The target was the archaeal prefoldin subunit alpha.

Target sequence: MNEQKIKEKYYEYQMTVNQIQQLQQNITNLEKHITELNKIDDNIETITKVELNQETLIPMGNGLFIRGTIKDTSKFIMNVGSGVCVEKTVDEARETVKKQLTEVSSLTDHMKVQVEELMVTIQELQEQIEKMKPE

Starting minibinder sequence: VRILSESEQKKHEEIQSSVFDAVEKVLDDDDGDGDVSVEELENVVSKLRDVYDFFVEILSDDDDDEDDEEILEEVKEEIESKLQLLLLLFSN

Predicted structure:
């Protein structure tokens, strides 16, 4: 039994595990982003039904509110980078969200396929290492 | 906070659309066989550079420049992060 070959297979196994862990972490982050984008789309839908110029509570975070009115729900201000903003209509904002959802979902699906392939590779490496042991 | 003019917004939308199309082409050509063209990846990098250049142009109109450098660094970091995700898909 060549112990050096077993060590090389074990190293290959560990590299594959690390690669899977990296991909799974990125998948988790991308799925969180998808959830946030879907929430934004729901909020856009909801805000178009709000009656203008009626008093409402504006959240400031951590259960803190200020009284205000909504004067315009026909356009949104969208941050496109570090405080640089654009104005978008409801339809434009929803289209932007849909394009972002498409891109993030496609990336996520590709990463999931790659994880499935690497999991097959891990199973094969485990079987090879087990067959090389003298016990 | 700076709100872009209508002409600046239109230019931004065109650049973002070209980035989206370039990324979509890379993802569509990776249909599971792993034959992603270096040329397609270089095109994505080129379109991401157009995003950076857009911000440089917009910020050059303002001589209050300390915040501008921080904004550009954040844009650069976002671009590099997106590129790193794409490269992870095609690395071994």
């Amino acid at each position: 039994m060549n112990e050096q070959k077993i060590k090389e297979k074990y190293y290959e196994y560990q590299m594959t595990v690390n690669q899977i862990q990296q991909l799974q972490q990125n998948i988790t982050n991308l799925e969180k982003h998808i959830t946030e984008l879907n929430k934004i789309d729901d909020n856009i839908e909801t805000i178009t039904k709000v009656e203008l110029n009626q008093e409402t509570l504006i959240p400031m975070g951590n259960g803190l509110f200020i009284r205000g009115t909504i004067k315009d729900t026909s356009k949104f201000i969208m941050n496109v980078g570090s405080g640089v903003c654009v104005e978008k209509t409801v339809d434009e904002a929803r289209e932007t969200v849909k394009k972002q959802l498409t891109e993030v979902s496609s990336l996520t699906d590709h990463m999931k396929v790659q994880v499935e392939e690497l999991m097959v590779t891990i199973q094969e490496l485990q079987e090879q290492i087990e067959k090389m042991k003298p016990e | 906070v700076r709100i872009l003019s209508e002409s600046e917004q239109k230019k931004h939308e065109e650049i973002q659309s070209s980035v989206f199309d370039a990324v979509e082409k890379v993802l569509d050509d990776d249909d599971g066989d792993g034959d992603v063209s270096v040329e397609e990846l270089e095109n994505v990098v080129s379109k991401l550079r157009d995003v950076y250049d857009f911000f440089v142009e917009i910020l050059s109109d303002d001589d209050d420049d300390e915040d501008d450098e921080e904004i550009l660094e954040e844009v650069k970091e976002e671009i590099e992060s997106k590129l790193q995700l794409l490269l992870l898909l095609f690395s071994n």

All structures and outcomes below were predicted by a model, and none was tested experimentally.

Mutant 1 introduced D30E, F55Y, E74L and L88M into the starting binder. Per the model, these changes probably impaired recognition of the target. Binder D30 had rested against target H110, F55 against target V84 and L88 against target L23, while E74 had hydrogen-bonded to target S82. A leucine side chain cannot make that bond, but with no reliable complex predicted, the cause stayed open. The starting design remained the parent sequence.

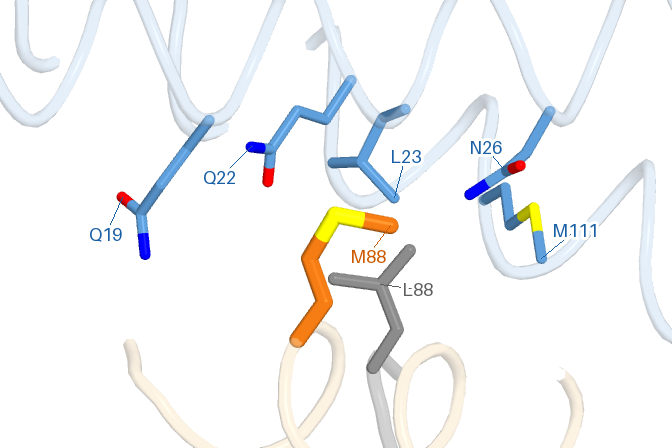
L88M near target Q19, Q22, L23, N26 and M111, with the old side chain gray, the new one orange and target residues blue. Only one of the repeated predictions is pictured each time, with dashes for its possible hydrogen bonds; the description keeps to bonds found in a majority of the models.

Mutant 2 tried F20A and V23A on the target: a probable impairment. In the binder's first helix, F20 had lain against target K99 and E103, and V23 against target E103. The mutant could not be placed with confidence, perhaps because alanines were too small to cover the hydrocarbon stems of those charged side chains.

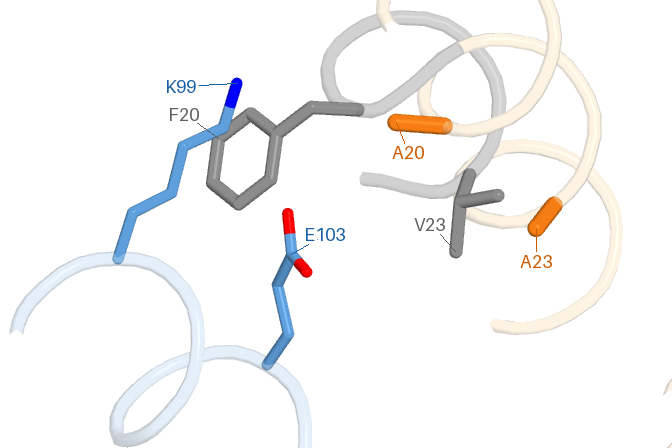
F20A and V23A near target K99 and E103.

Mutant 3 carried I71T, L88K, L89E and N92A. In terms of predicted binding to the target, it was presumably inferior to the parent sequence. Binder I71 had contacted target S82, L88 target L23, and L89 target H110 and M111, while N92 had only grazed target Q19. No dependable binding mode emerged. Placing charges at the nonpolar end of the third helix may have been costly.

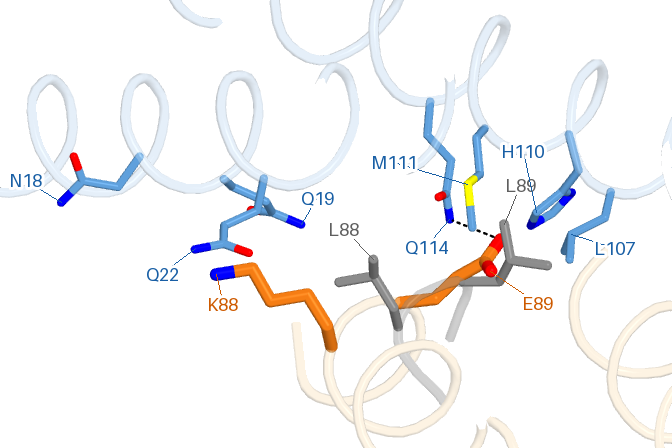
L89E and L88K near target N18, Q19, Q22, L107, H110, M111 and Q114.

Mutant 4 combined F20R, L27M and E74L, which, per the model, probably weakened recognition. Binder L27 had nestled against target L107 and H110, with a backbone hydrogen bond to the latter. Arginine at binder position 20 might have been repelled by target K99, and the side chain that bonded target S82 was again gone. The complex was too uncertain to test either idea.

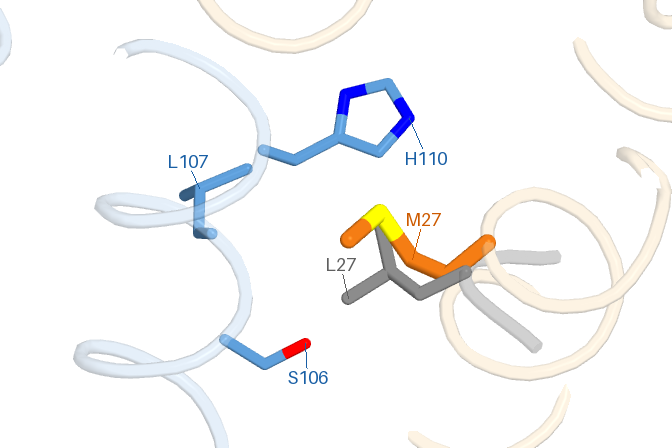
L27M near target S106, L107 and H110.

Mutant 5 brought S17D and L89V: a probable improvement. Binder S17 had scarcely reached target K99, whereas D17 formed a salt bridge with it. V89 kept the leucine's contacts with target H110 and M111, and both V89 and binder S91 gained backbone hydrogen bonds to target Q114. These gains apparently outweighed the loss of the salt bridge between binder E13 and target K88. This mutant became the parent sequence.

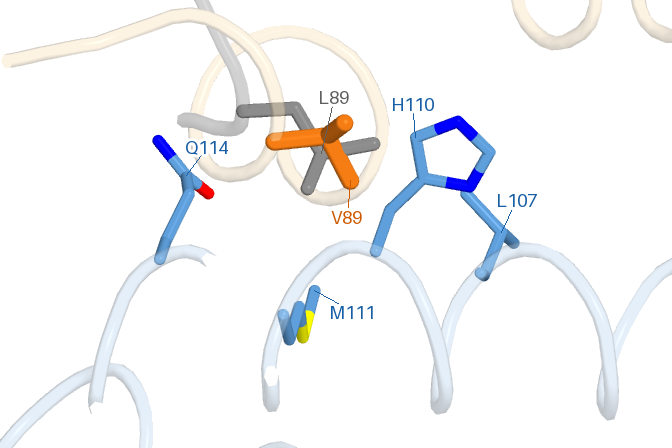
L89V near target L107, H110, M111 and Q114.

Mutant 6, with I3L and F55M, was predicted to bind less well than the parent sequence. In the binder's N-terminal loop, L3 settled against target I77, C85 and V86, where isoleucine had made only glancing contacts. In the second helix, however, F55 had covered target V80, G81 and V84, and M55 reached only V84. The broad ring probably suited this patch better than a thin, flexible chain.

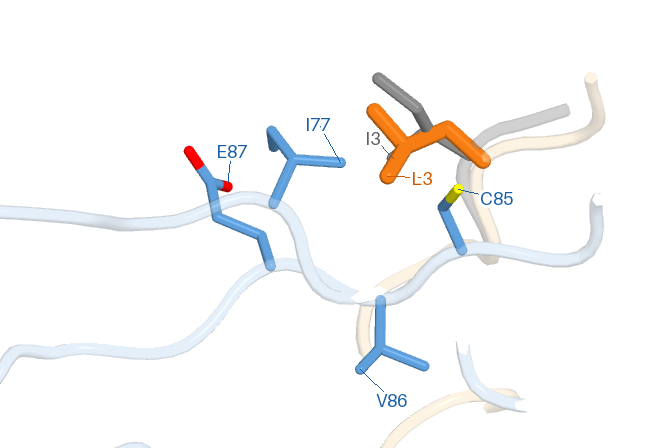
I3L near target I77, C85, V86 and E87.

Mutant 7 contained F20M, K82S and L86D. Per the model, they probably impaired recognition severely. Binder F20 had leaned on target K99 and T102, K82 had formed a salt bridge with target E103, and L86 had brushed target L107. No trustworthy complex was obtained. Losing both the ring and the bridge, while adding a charge near a target leucine, could have compounded the damage.

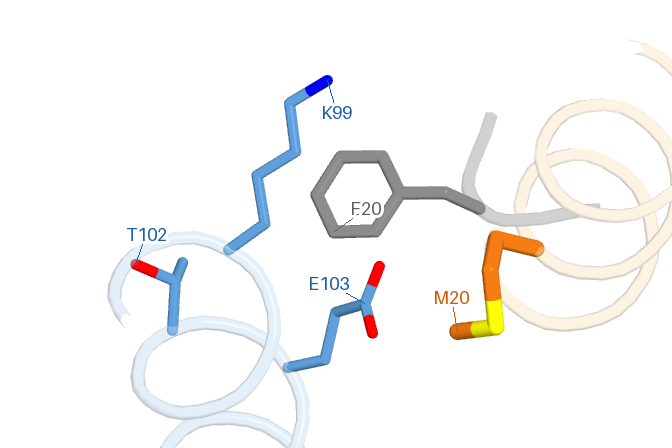
F20M near target K99, T102 and E103.

Mutant 8 paired E24M with L88V: a probable impairment. Binder E24 had lacked a steady partner, and M24 found target L107. But L88 had engaged target Q22 and L23 and made a backbone hydrogen bond to target Q114, whereas the shorter V88 only skimmed Q22. The binder shifted, losing the Q9 hydrogen bond to target E87 and the F20 and V23 contacts with target K99 and E103, respectively. Binder E13 regained its bridge to target K88, but D17 approached the like-charged target E103.

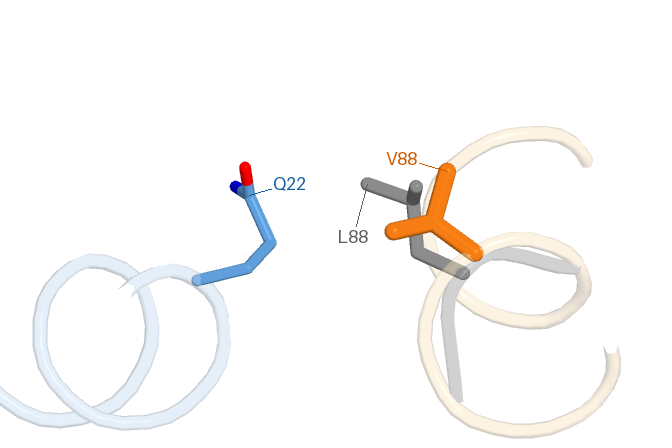
L88V near target Q22, with the old binder laid onto the new pose.

Mutant 9 carried L4I, L85M and S91T, which presumably left it inferior to the parent sequence in modelled binding. Binder I4 preserved the leucine's contacts with target V84 and V86 and its backbone pairing with target C85. M85 traded target N26 for target L30, L107 and M111, and binder I3 gained target I77. T91 lost the backbone hydrogen bonds that S91 had made to target Q19 and Q114, a possible cost, although the contacts did not clearly explain the result.

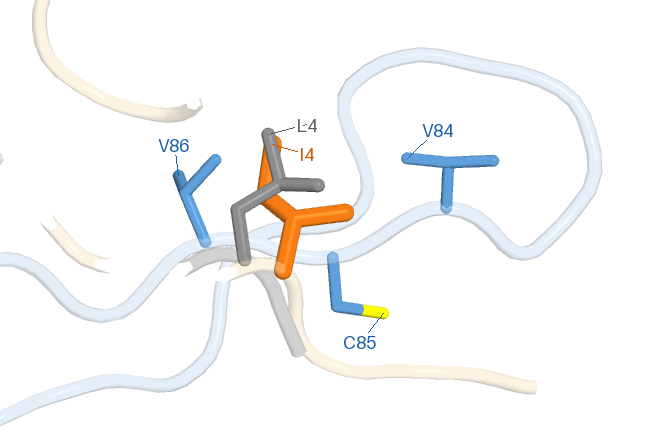
L4I near target V84, C85 and V86.

Mutant 10 introduced V1M, E13D and F90V. Per the model, these probably enhanced recognition. Binder M1 stayed against target C85, and V90 was as peripheral to target Q114 as the phenylalanine had been. D13 formed a salt bridge with target K88, which E13 had not held in the parent sequence. Binder D31 also gained a hydrogen bond to target H110, while S91 lost its bond to target Q114. The new polar pairs plausibly explained the gain, and this mutant became the parent sequence.

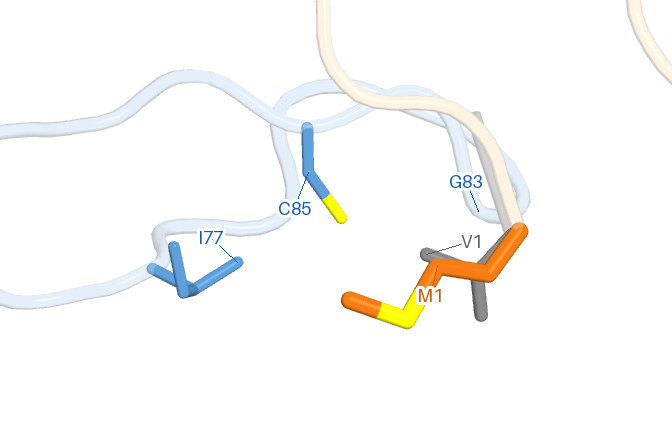
V1M near target I77, G83 and C85.

Mutant 11 tried L4K and I71M: a probable large impairment. Binder K4 kept the backbone pairing with target C85 and the contact with target V84, but lost target V86. M71 stayed on target S82 and added a backbone hydrogen bond to it. Binder M1, I3 and F55 gained contacts nearby, while V23 left target E103. A charge beside the target's valines seemed the likeliest liability, though it was not tested alone.

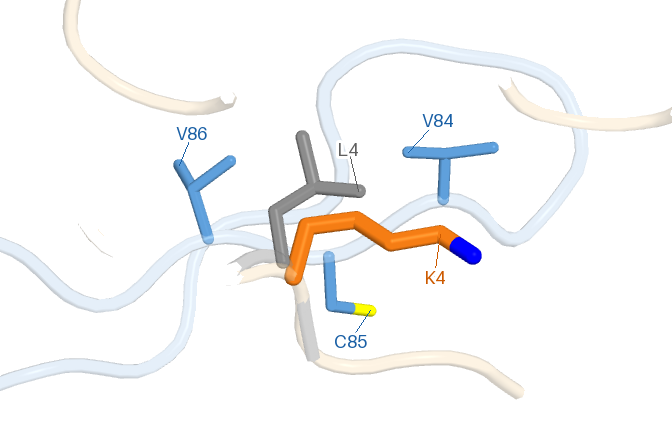
L4K near target V84, C85 and V86.

Mutant 12 combined R2K, E8Q, D30L and K82R and was presumably superior to the parent sequence in computed binding. Binder K2 kept the backbone hydrogen bonds to target G83 and C85, Q8 had no steady partner, and R82 preserved the salt bridge to target E103. L30 still lay against target H110 but gave up the aspartate's hydrogen bond, and binder L27 lost its hold on target L107 and H110. The contacts offered no clear reason for the gain. This mutant became the parent sequence.

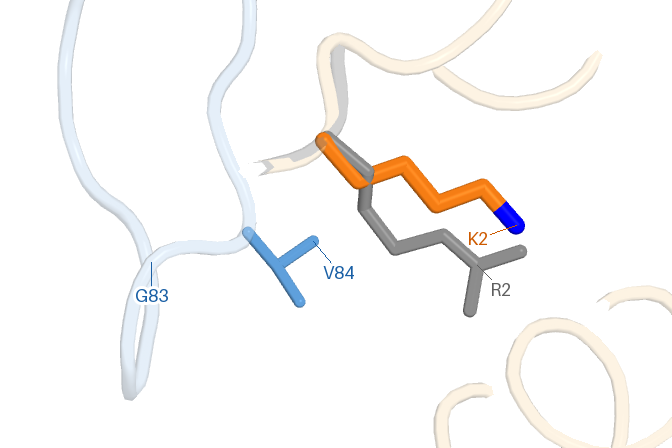
R2K near target G83 and V84.

Mutant 13 carried D31E and R82N, which, per the model, probably impaired recognition greatly. Binder D31 had hydrogen-bonded to target H110, but the longer E31 hardly met it. The short, neutral N82 lost the salt bridge to target E103 and found no other partner. Together with mutant 7, this suggested that position 82 needed both reach and positive charge.

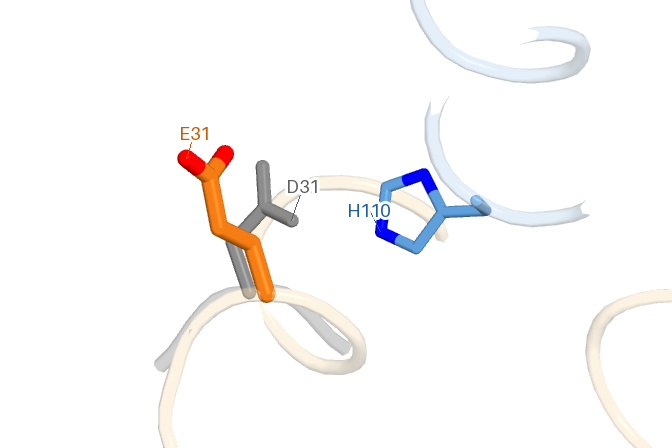
D31E near target H110.

Mutant 14 brought E24M, L27F and L88I: a probable improvement. Binder M24 lay across target T102 and E103, where glutamate had made no lasting contact. F27 covered target S106, L107 and H110, which leucine had only grazed. I88 moved from target L23 to target M111 and made a backbone hydrogen bond to target Q114, and binder L85 gained target L107. Fuller nonpolar coverage of this target helix probably helped, although mutant 8 showed that E24M did not guarantee a gain. This mutant became the parent sequence.

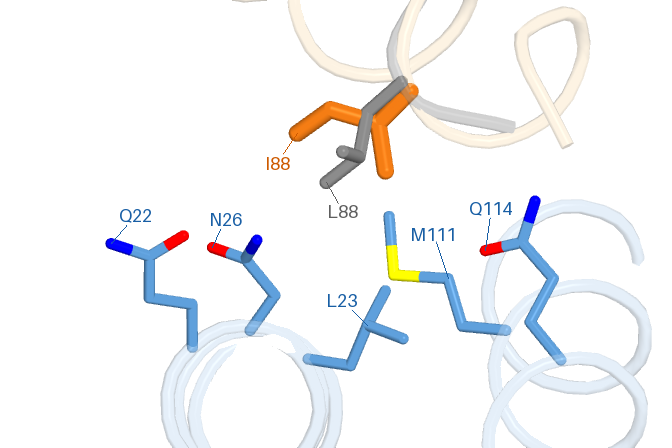
L88I near target Q22, L23, N26, M111 and Q114.

Mutant 15, with L4Q, L85P and L86A, was presumably far inferior to the parent sequence in predicted binding. Binder L4 had sat on target V84 and V86, L85 had contacted target L107, and L86 had lain at its edge. The model found no convincing placement. Glutamine may have suited the valines poorly, and proline may have distorted the binder's third helix.

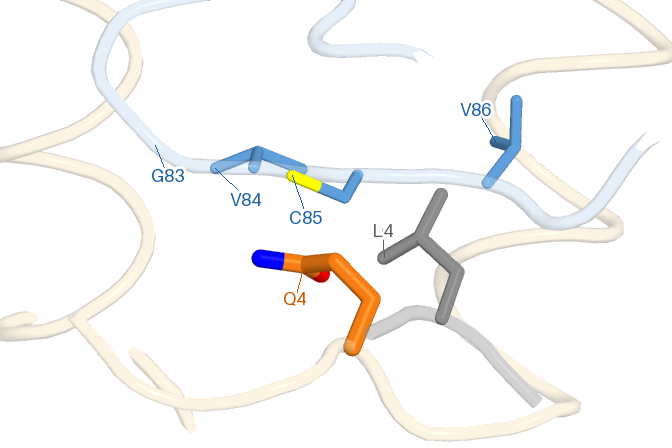
L4Q near target G83, V84, C85 and V86, with the mutant laid onto the earlier design's pose.

Mutant 16 contained H12Y, S37A and V75M. Per the model, they probably left recognition intact. Binder Y12 rested on target V80 as histidine had, so either ring seemed acceptable. Position 37 had no steady target contact before or after. M75 reached target G81, unlike the valine, but without evident benefit. The parent sequence was retained.

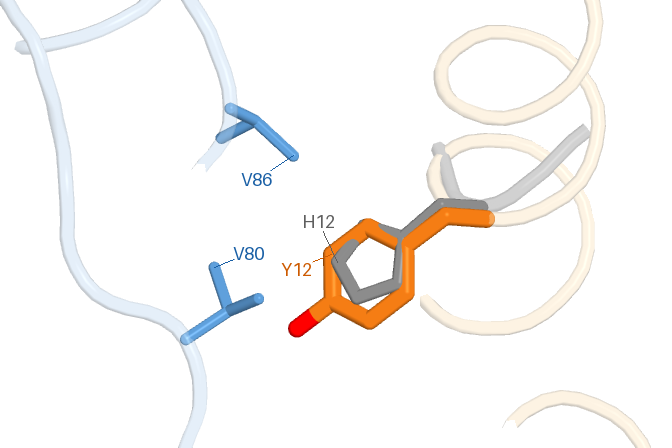
H12Y near target V80 and V86.

Mutant 17 paired Q9G with V75M: a probable large impairment. Binder Q9 had lain against target V86 and E87 and hydrogen-bonded to the E87 backbone, whereas G9 retained only a faint contact with V86. M75 had no steady partner this time. The binder shifted, pulling F20 off target K99 and T102, and V23 off target E103. Since V75M had been tolerated in mutant 16, Q9G was the likelier cause.

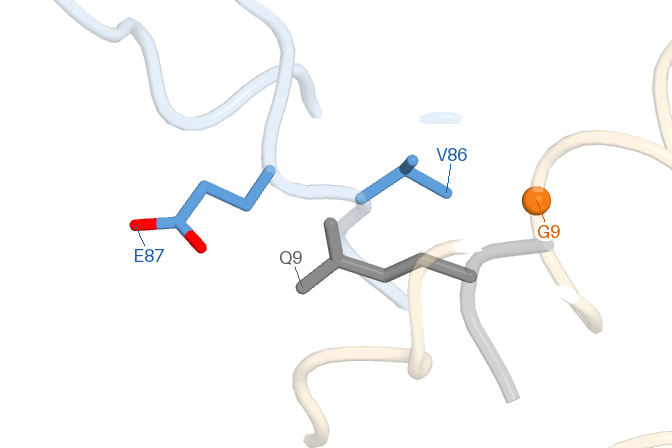
Q9G near target V86 and E87.

Mutant 18 carried F27Y, D31P, I58R and L86V and was predicted to bind far less well than the parent sequence. Binder F27 had covered target S106, L107 and H110, and D31 had hydrogen-bonded to H110. Binder I58 and L86 had been marginal to target V84 and L107, respectively. No credible complex was predicted. Losing the aspartate's bond, or placing a hydroxyl or charge near nonpolar surfaces, could each have contributed.

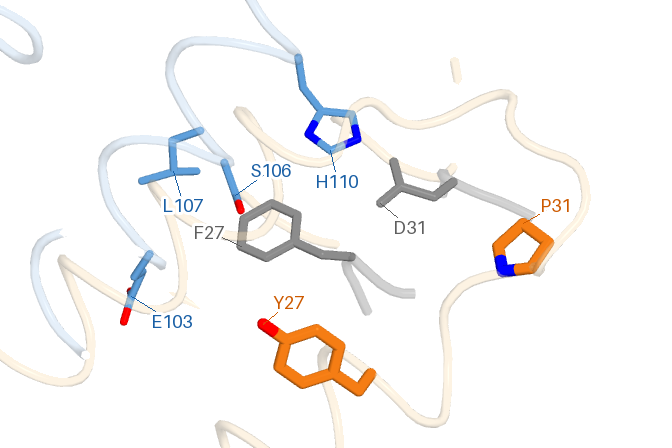
F27Y and D31P near target E103, S106, L107 and H110, with the mutant laid onto the earlier design's pose.

Mutant 14, which incorporated the changes of mutants 5, 10 and 12, was the best design overall. Its interface was modelled with confidence, and it was predicted to bind far better than the starting design.

Final sequence: MKILSESQQKKHDEIQDSVFDAVMKVFDDLDGDGDVSVEELENVVSKLRDVYDFFVEILSDDDDDEDDEEILEEVKEEIESRLQLLLIVVSN

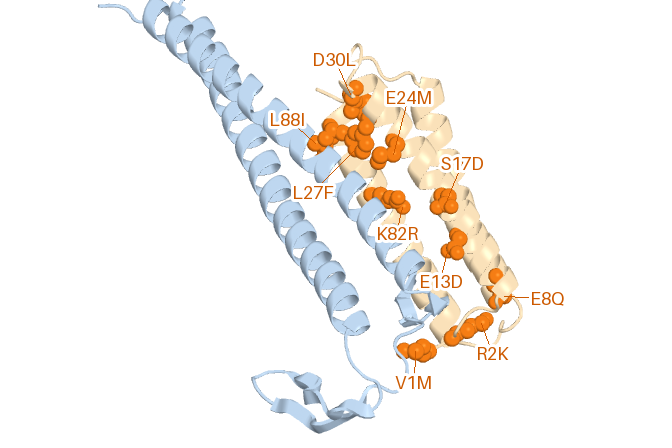
The final complex, with the target pale blue, the binder pale orange and the side chains that differ from the start as orange spheres.

The predictions favored a binder that held two regions of the target, although most preferences were inferred from grouped changes. At the target's strands and loop from V80 to K88, they favored backbone pairing through binder positions 2 and 4, leucine at 4 against the valines, and glutamine at 9 bonding the target E87 backbone. Rings at binder 12 and 55 covered target V80, while I71 and E74 met target S82. Aspartate at 13 paired with target K88.

Along the target helix from K99 to Q114, they favored nonpolar side chains: phenylalanine at binder 20 and 27, methionine at 24, and aliphatic residues at 23, 30, 85, 88 and 89. Polar partners accompanied these, with binder D17 facing target K99, D31 bonding target H110, and arginine or lysine at 82 bridging to target E103.

The predictions argued against polar or charged residues at binder 4, charges at 88 and 89, and replacing F20, F55 or D31. They also disfavored removing the side chain at 9, placing short neutral residues at 82, and introducing proline into the contacting helices.